# Mutations in a nanobody modelled against a BrnT family toxin

The nanobody covered a mixed surface on its target, a bacterial BrnT family toxin. The site took in strands bearing both acidic and hydrophobic side chains, the charged loops beside them, and a helix near the C-terminus.

Target sequence: MDFEWDENKRLRNLDKHNIDFAVATEVFQDQERIETEDTREDYGEERIQVIGMAKPGILFVVYTERNSGNSYRLISARRANRKERAIYNSMLGQ

Starting nanobody (VHH) sequence: QLQLVESGGGLVQAGGSMRLSCAASGTFPLTYMGWHRQAPGKQRELVARIMRRNTRYDDSVKGRFTISRDNTKNTVYLQMNSLKVEDTAVYYCAAVRSADGFDGPPIAYWGQGTQVTVSS

All structures and verdicts on binding came from computation, and none from experiment. Residues are numbered sequentially along each chain, without an antibody numbering scheme. Each trial was compared with the parent, meaning the best design up to that point.

## Trial 1: P105G

P105G, in the binder's CDR3, was expected to help. The proline had only grazed target E84, while the glycine lay lightly against target Q49, F60 and E84. Elsewhere in the loop, binder S98 gained a hydrogen bond to target T36, and binder D100 gained a salt bridge with target R40. Removing the rigid ring probably let the loop settle into a better fit. This variant became the parent.

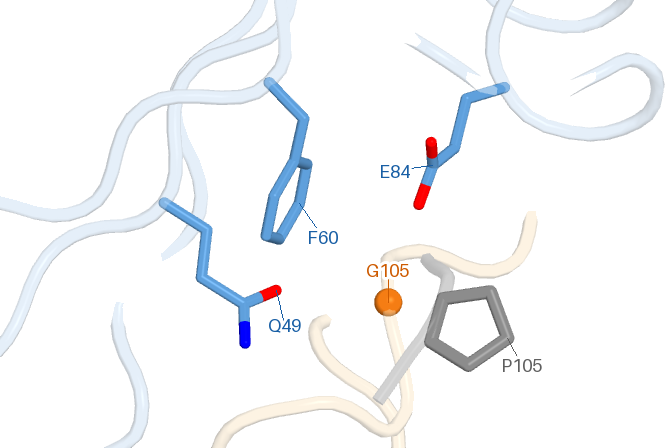
P105G near target Q49, F60 and E84, with the old side chain in gray, the new one in orange and target residues in blue. These views use one predicted model apiece and draw its polar contacts as dashes; the text follows the consensus of the predictions, so the two can differ.

## Trial 2: Y32R

The CDR1 mutation Y32R was expected to hurt severely. The tyrosine had rested against target I34 and M91, spanning a strand and the helix, and with arginine the binder could not be placed reliably. A charged group is probably a poor substitute for an aromatic ring between two hydrophobic side chains. The parent was kept.

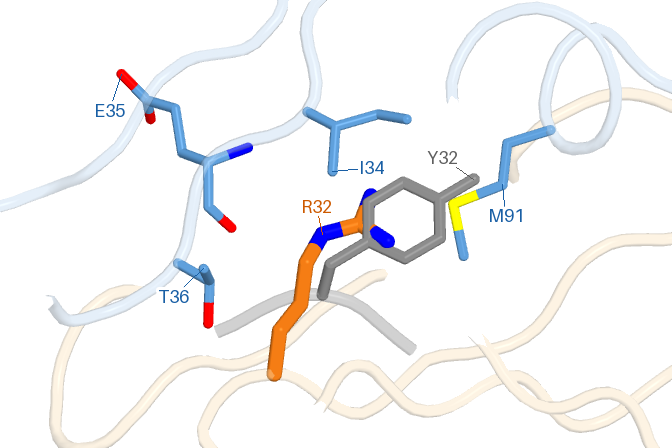
Y32R with target I34, E35, T36 and M91.

## Trial 3: D100S

D100S, in CDR3, was expected to hurt greatly and was not retained. The aspartate had lain against target R40 and formed a salt bridge with it, whereas the variant had no dependable binding pose. Serine is shorter and neutral, so loss of the charge pair was a plausible cause.

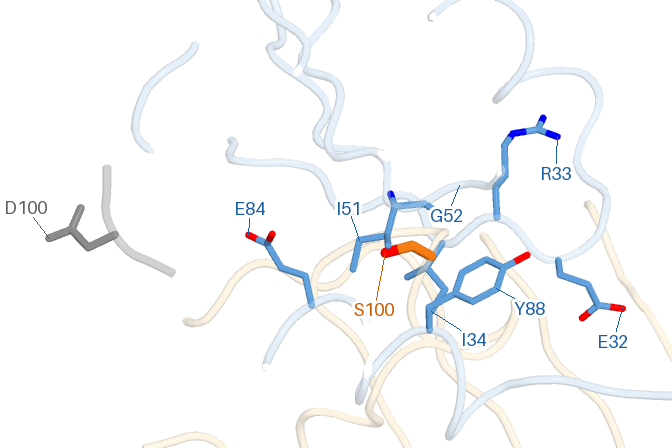
D100S laid onto the parent's pose, with target E32, R33, I34, I51, G52, E84 and Y88.

## Trial 4: R56H and A108I

Together, R56H in CDR2 and A108I in CDR3 were expected to hurt badly. In the parent, binder R56 formed a salt bridge with target E32, and binder A108 sat against target I87. No credible complex emerged for the variant. Histidine lacks the reach and steady charge of arginine, and isoleucine adds bulk beside the helix, but the two effects could not be separated. Both mutations were dropped.

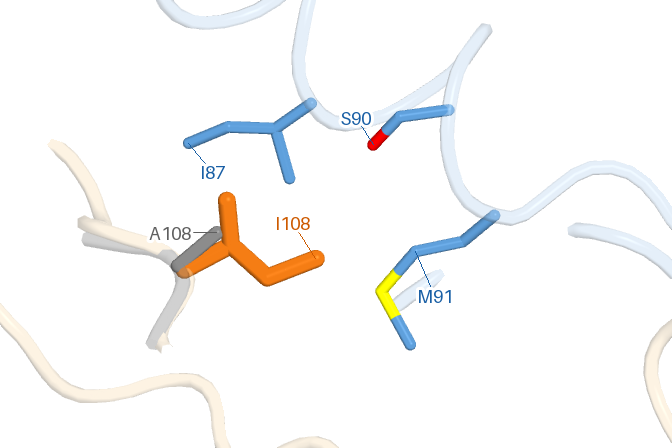
A108I with target I87, S90 and M91.

## Trial 5: G101V

G101V, in CDR3, was expected to hurt by a wide margin. The glycine had made only glancing contact with target D38, R40 and Q49, yet the valine variant had no reliable placement. Those contacts did not explain so large a loss, although a β-branched residue may have suited the local backbone poorly. The parent stayed the same.

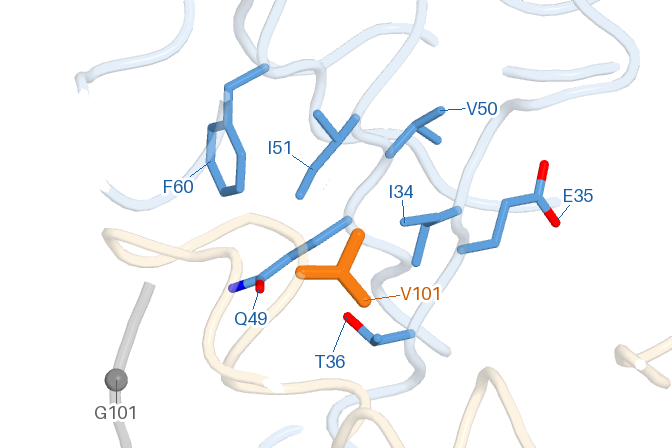
G101V laid onto the parent's pose, with target I34, E35, T36, Q49, V50, I51 and F60.

## Trial 6: I107W and A108V

The adjacent CDR3 mutations I107W and A108V were expected to hurt severely. Both original residues had faced target I87, with I107 brushing it and A108 packed against it. With both enlarged, the binder's position became uncertain. Crowding against the helix was possible, though neither mutation could be blamed alone, and neither was kept.

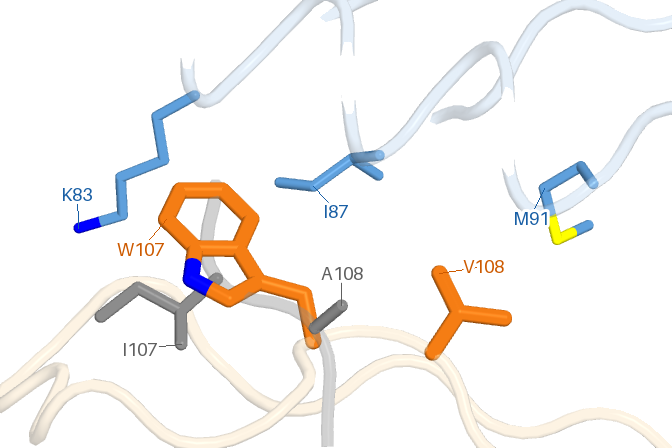
I107W and A108V with target K83, I87 and M91.

## Trial 7: D100Y

D100Y was expected to hurt greatly. It removed the CDR3 carboxylate that had paired with target R40, and no trustworthy pose remained. Since a small polar residue and a large aromatic one had now fared alike, the missing negative charge seemed a likelier cause than size. The parent retained D100.

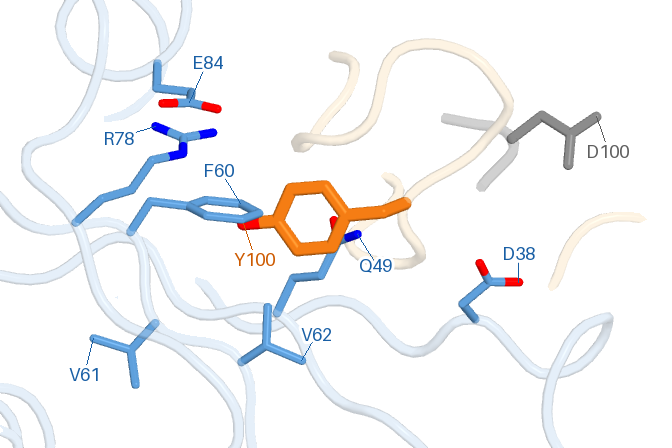
D100Y laid onto the parent's pose, with target D38, Q49, F60, V61, V62, R78 and E84.

## Trial 8: Y32I and A99W

Combining Y32I in CDR1 with A99W in CDR3 was expected to hurt badly, and the pair was discarded. Binder Y32 had covered target I34 and M91, while binder A99 had just reached target D38. The variant could not be positioned with confidence. Isoleucine may have been too short to replace the ring, or tryptophan too large for the loop.

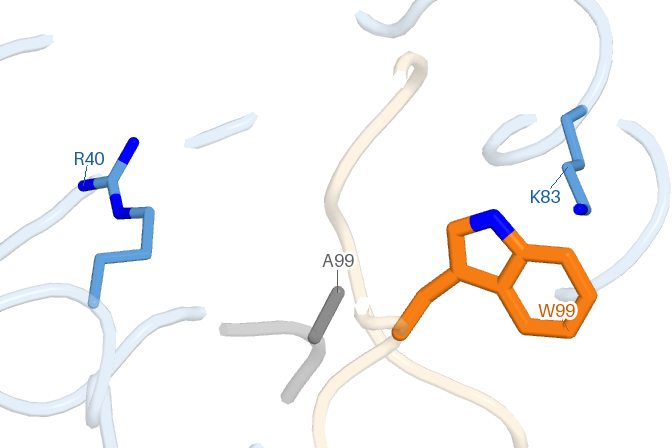
A99W with target R40 and K83.

## Trial 9: M51K and R97E

M51K in CDR2, paired with R97E in CDR3, was expected to hurt severely. Binder M51 had packed against target I34 and E35, and binder R97 had been close to the like charge of target R40. Reversing that charge might have eased repulsion, but the variant gave no convincing complex. Any benefit may have been outweighed by placing lysine beside hydrophobic I34, although neither mutation was tested alone. The parent was unchanged.

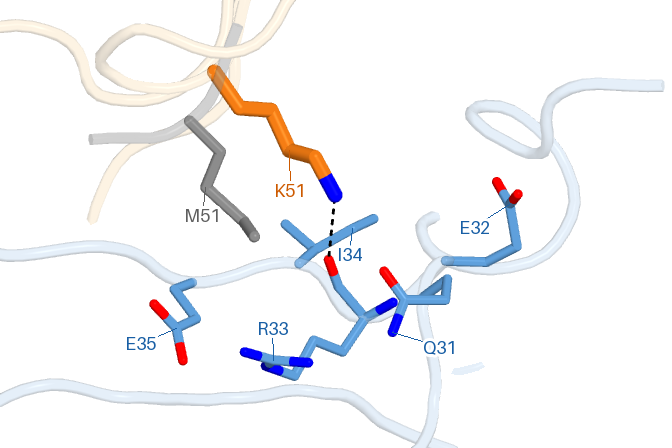
M51K with target Q31, E32, R33, I34 and E35.

## Trial 10: Y32M and P106V

Y32M in CDR1 and P106V in CDR3 were jointly expected to hurt. Binder Y32 had contacted target I34 and M91, and binder P106 had nestled among target I51, F60, E84 and I87. The variant's pose was too uncertain to show new contacts. Both replacements were hydrophobic, which suggested that shape also mattered at one or both positions. Neither was carried forward.

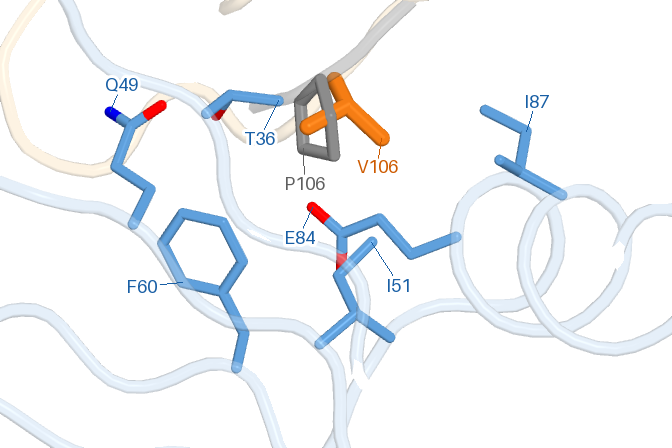
P106V with target T36, Q49, I51, F60, E84 and I87.

## Trial 11: D100A and A108H

The CDR3 pair D100A and A108H was expected to hurt. Where D100 had paired with target R40 and A108 had met target I87, the binder now adopted a different pose. In it, A100 only skimmed target Q31 and R33, and H108 grazed target Q94. Either the lost charge or the added bulk could have prompted the shift. The parent was retained.

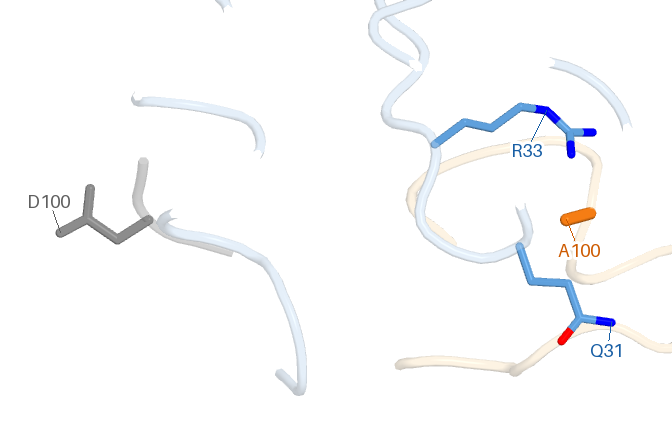
D100A with target Q31 and R33, the parent laid onto the new pose.

## Trial 12: T31N

The single CDR1 mutation T31N was expected to hurt greatly. The threonine had packed against target T36 and E37 and formed a hydrogen bond to the E37 backbone. Asparagine can also form hydrogen bonds, but the variant had no reliable pose. Its longer, flat amide probably could not reproduce threonine's close fit along the strand, and T31 stayed.

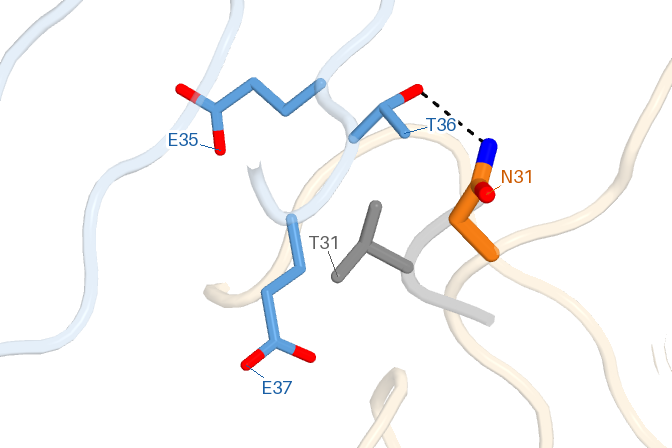
T31N with target E35, T36 and E37.

## Trial 13: T31N and M51S

T31N together with the CDR2 mutation M51S was expected to hurt badly. Binder T31 and M51 had between them covered the target strand from I34 to E37, and without them the complex was poorly defined. Serine offers much less packing surface than methionine, but T31N had been damaging alone, so the effect of M51S remained unknown. The pair was set aside.

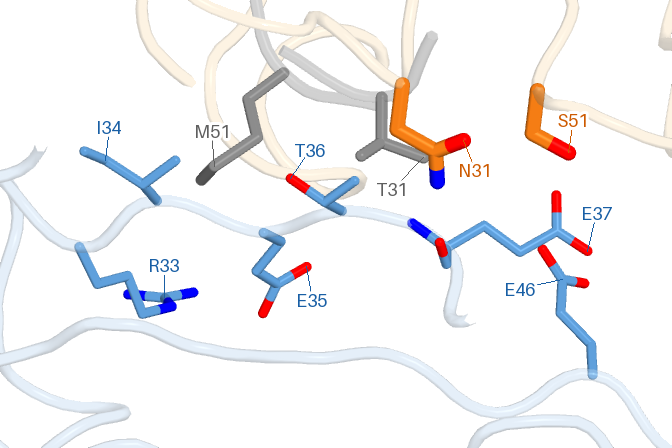
T31N and M51S with target R33, I34, E35, T36, E37 and E46.

## Trial 14: P29S and P106M

P29S in CDR1 and P106M in CDR3 were expected to help greatly. Position 29 made only marginal contact with target T39 before and after. At position 106, proline had touched target I51, F60, E84 and I87, whereas methionine lay across the strands, against I34, T36, Q49, V50 and I51. Binder S98 gained a hydrogen bond to the backbone of target E37, while binder V96 lost its contact with target I87.

The contacts suggested that a long, flexible side chain suited the strand surface, although no variant isolated either mutation. Both entered the new parent, alongside P105G.

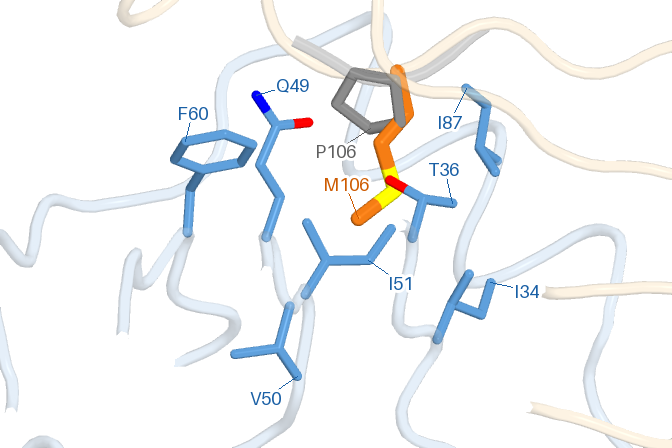
P106M with target I34, T36, Q49, V50, I51, F60 and I87.

## Trial 15: M106Y

M106Y was expected to hurt severely. The binder moved to a different pose, in which tyrosine still touched target I34 and T36 but exchanged Q49, V50 and I51 for I87 and M91. It also formed a hydrogen bond to the backbone of target E35. The rigid ring probably could not fit where methionine had lain, and the new contacts evidently did not compensate. M106 was kept.

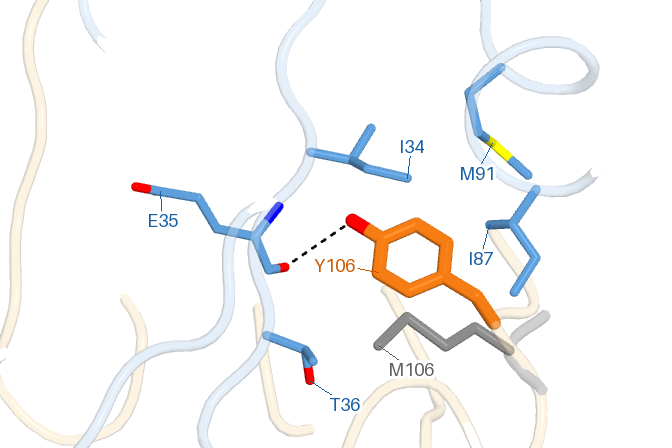
M106Y with target I34, E35, T36, I87 and M91, the parent laid onto the new pose.

## Trial 16: N54S and I107E

The combination of N54S in CDR2 and I107E in CDR3 was expected to help. Position 54 had no persistent target contact with either side chain. Binder I107 had only brushed target I87, but glutamate formed a salt bridge with K83 on the target helix, and binder V96 regained its packing against I87. The new charge pair was the likeliest explanation, though it was not tested separately. The double mutant became the parent.

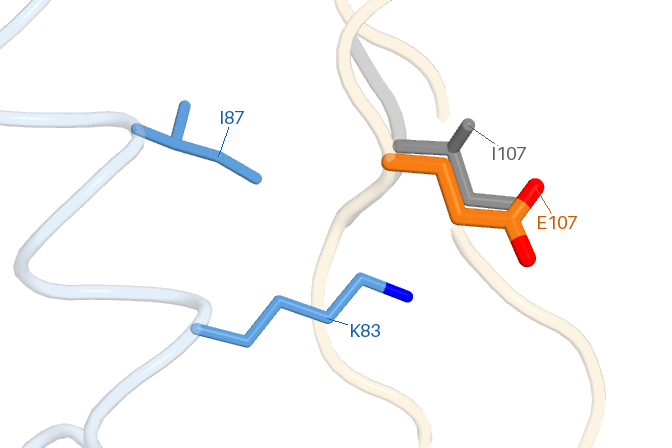
I107E with target K83 and I87.

## Trial 17: R52Y and A108I

R52Y in CDR2, with A108I in CDR3, was expected to hurt. Binder R52 had formed salt bridges with target E37, E46 and E65, whereas tyrosine packed against target E35 and hydrogen bonded to it. Neighboring binder R53 also lost its salt bridge with E65. Isoleucine at 108 kept the contact with target I87 and added M91.

Elsewhere, binder L46 shifted from target G93 to M91, binder A94 lost M91, and binder M106 gained target E35. Leaving the acidic cluster without its positive partners was a plausible cost, but A108I may have contributed. Neither mutation was adopted.

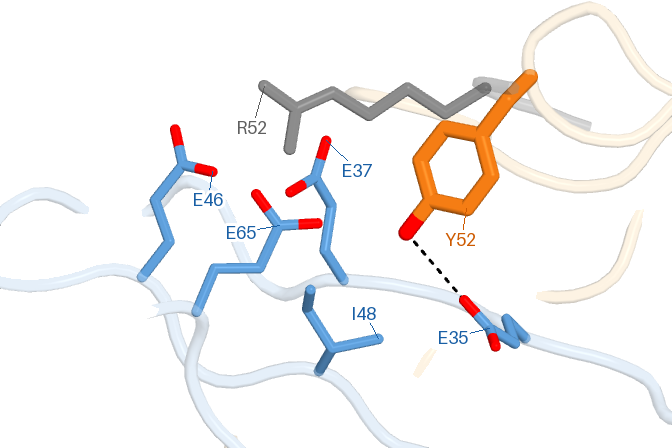
R52Y with target E35, E37, E46, I48 and E65.

## Trial 18: G101Y

G101Y, in CDR3, was expected to make little difference. The glycine backbone had formed a hydrogen bond to target R40, and tyrosine formed one to target K83 instead, perhaps an even trade. This argued against size alone as the trouble with G101V, although that mutation had been made in a different parent. Glycine was retained.

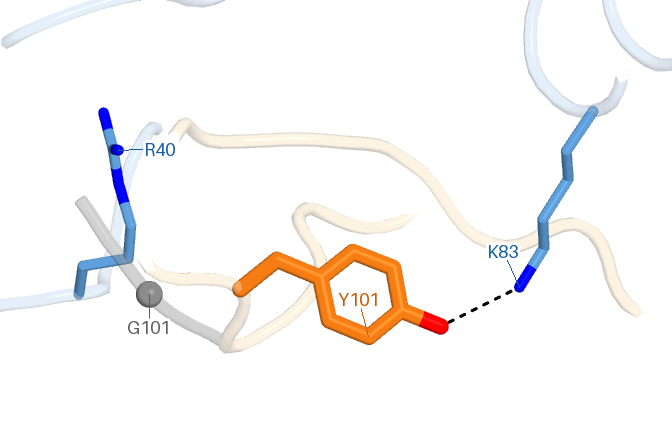
G101Y with target R40 and K83.

## Trial 19: A108G

A108G was expected to hurt. Alanine had packed against target I87, which glycine hardly reached, and binder E107 lost its salt bridge with target K83. The methyl group probably filled a small space against the helix, and the more flexible glycine may also have loosened its neighbor. The parent was kept.

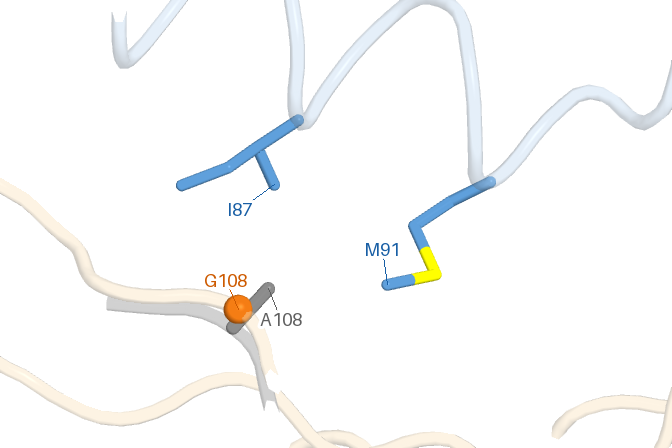
A108G with target I87 and M91.

## The design with P29S, N54S, P105G, P106M and I107E

The best design was the one from trial 16. Its five mutations together were expected to help greatly relative to the start, and its interface was predicted with confidence.

Final sequence: QLQLVESGGGLVQAGGSMRLSCAASGTFSLTYMGWHRQAPGKQRELVARIMRRSTRYDDSVKGRFTISRDNTKNTVYLQMNSLKVEDTAVYYCAAVRSADGFDGGMEAYWGQGTQVTVSS

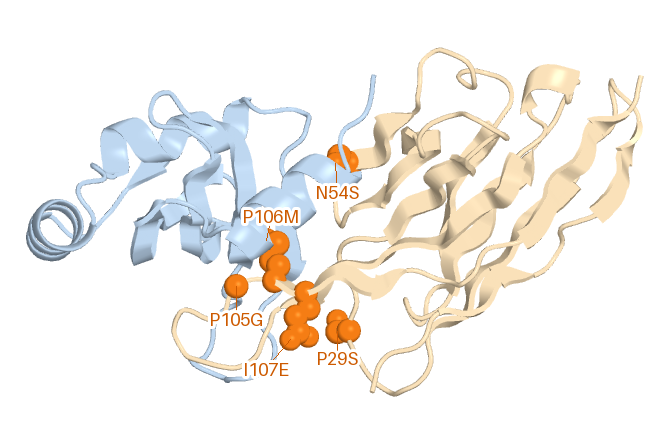
The whole final complex, with the target in pale blue, the binder in pale orange and side chains that differ from the start as orange spheres.

## What the predictions favored against this target

The predictions favored a hydrophobic center over target I34, I51, I87 and M91. Binder Y32, M51, V96, M106 and A108 supplied it, with H36, A94 and W110 also surrounding M91. The preferred side chains were an aromatic ring at 32, a flexible hydrophobic chain at 106 next to glycine at 105, and alanine at 108. Glycine was too small at 108, and larger residues appeared there only in unfavorable double mutants.

Around that center, the best models matched the target's charges. Binder R52 and R53 faced the cluster of target E37, E46 and E65, binder R56 met target E32, and binder E107 met target K83. Binder T31 and R49 hydrogen bonded to the target backbone. Aspartate was favored at 100 whenever it was challenged, although in the final model target R40 was held by the backbone of binder A99 and G101.

The predictions argued most directly against arginine at 32, asparagine at 31, neutral residues at 100, valine at 101 and tyrosine at 106. With less certainty, because the evidence came from paired mutations, they also favored keeping methionine at 51 and the long, positive side chains at 52 and 56.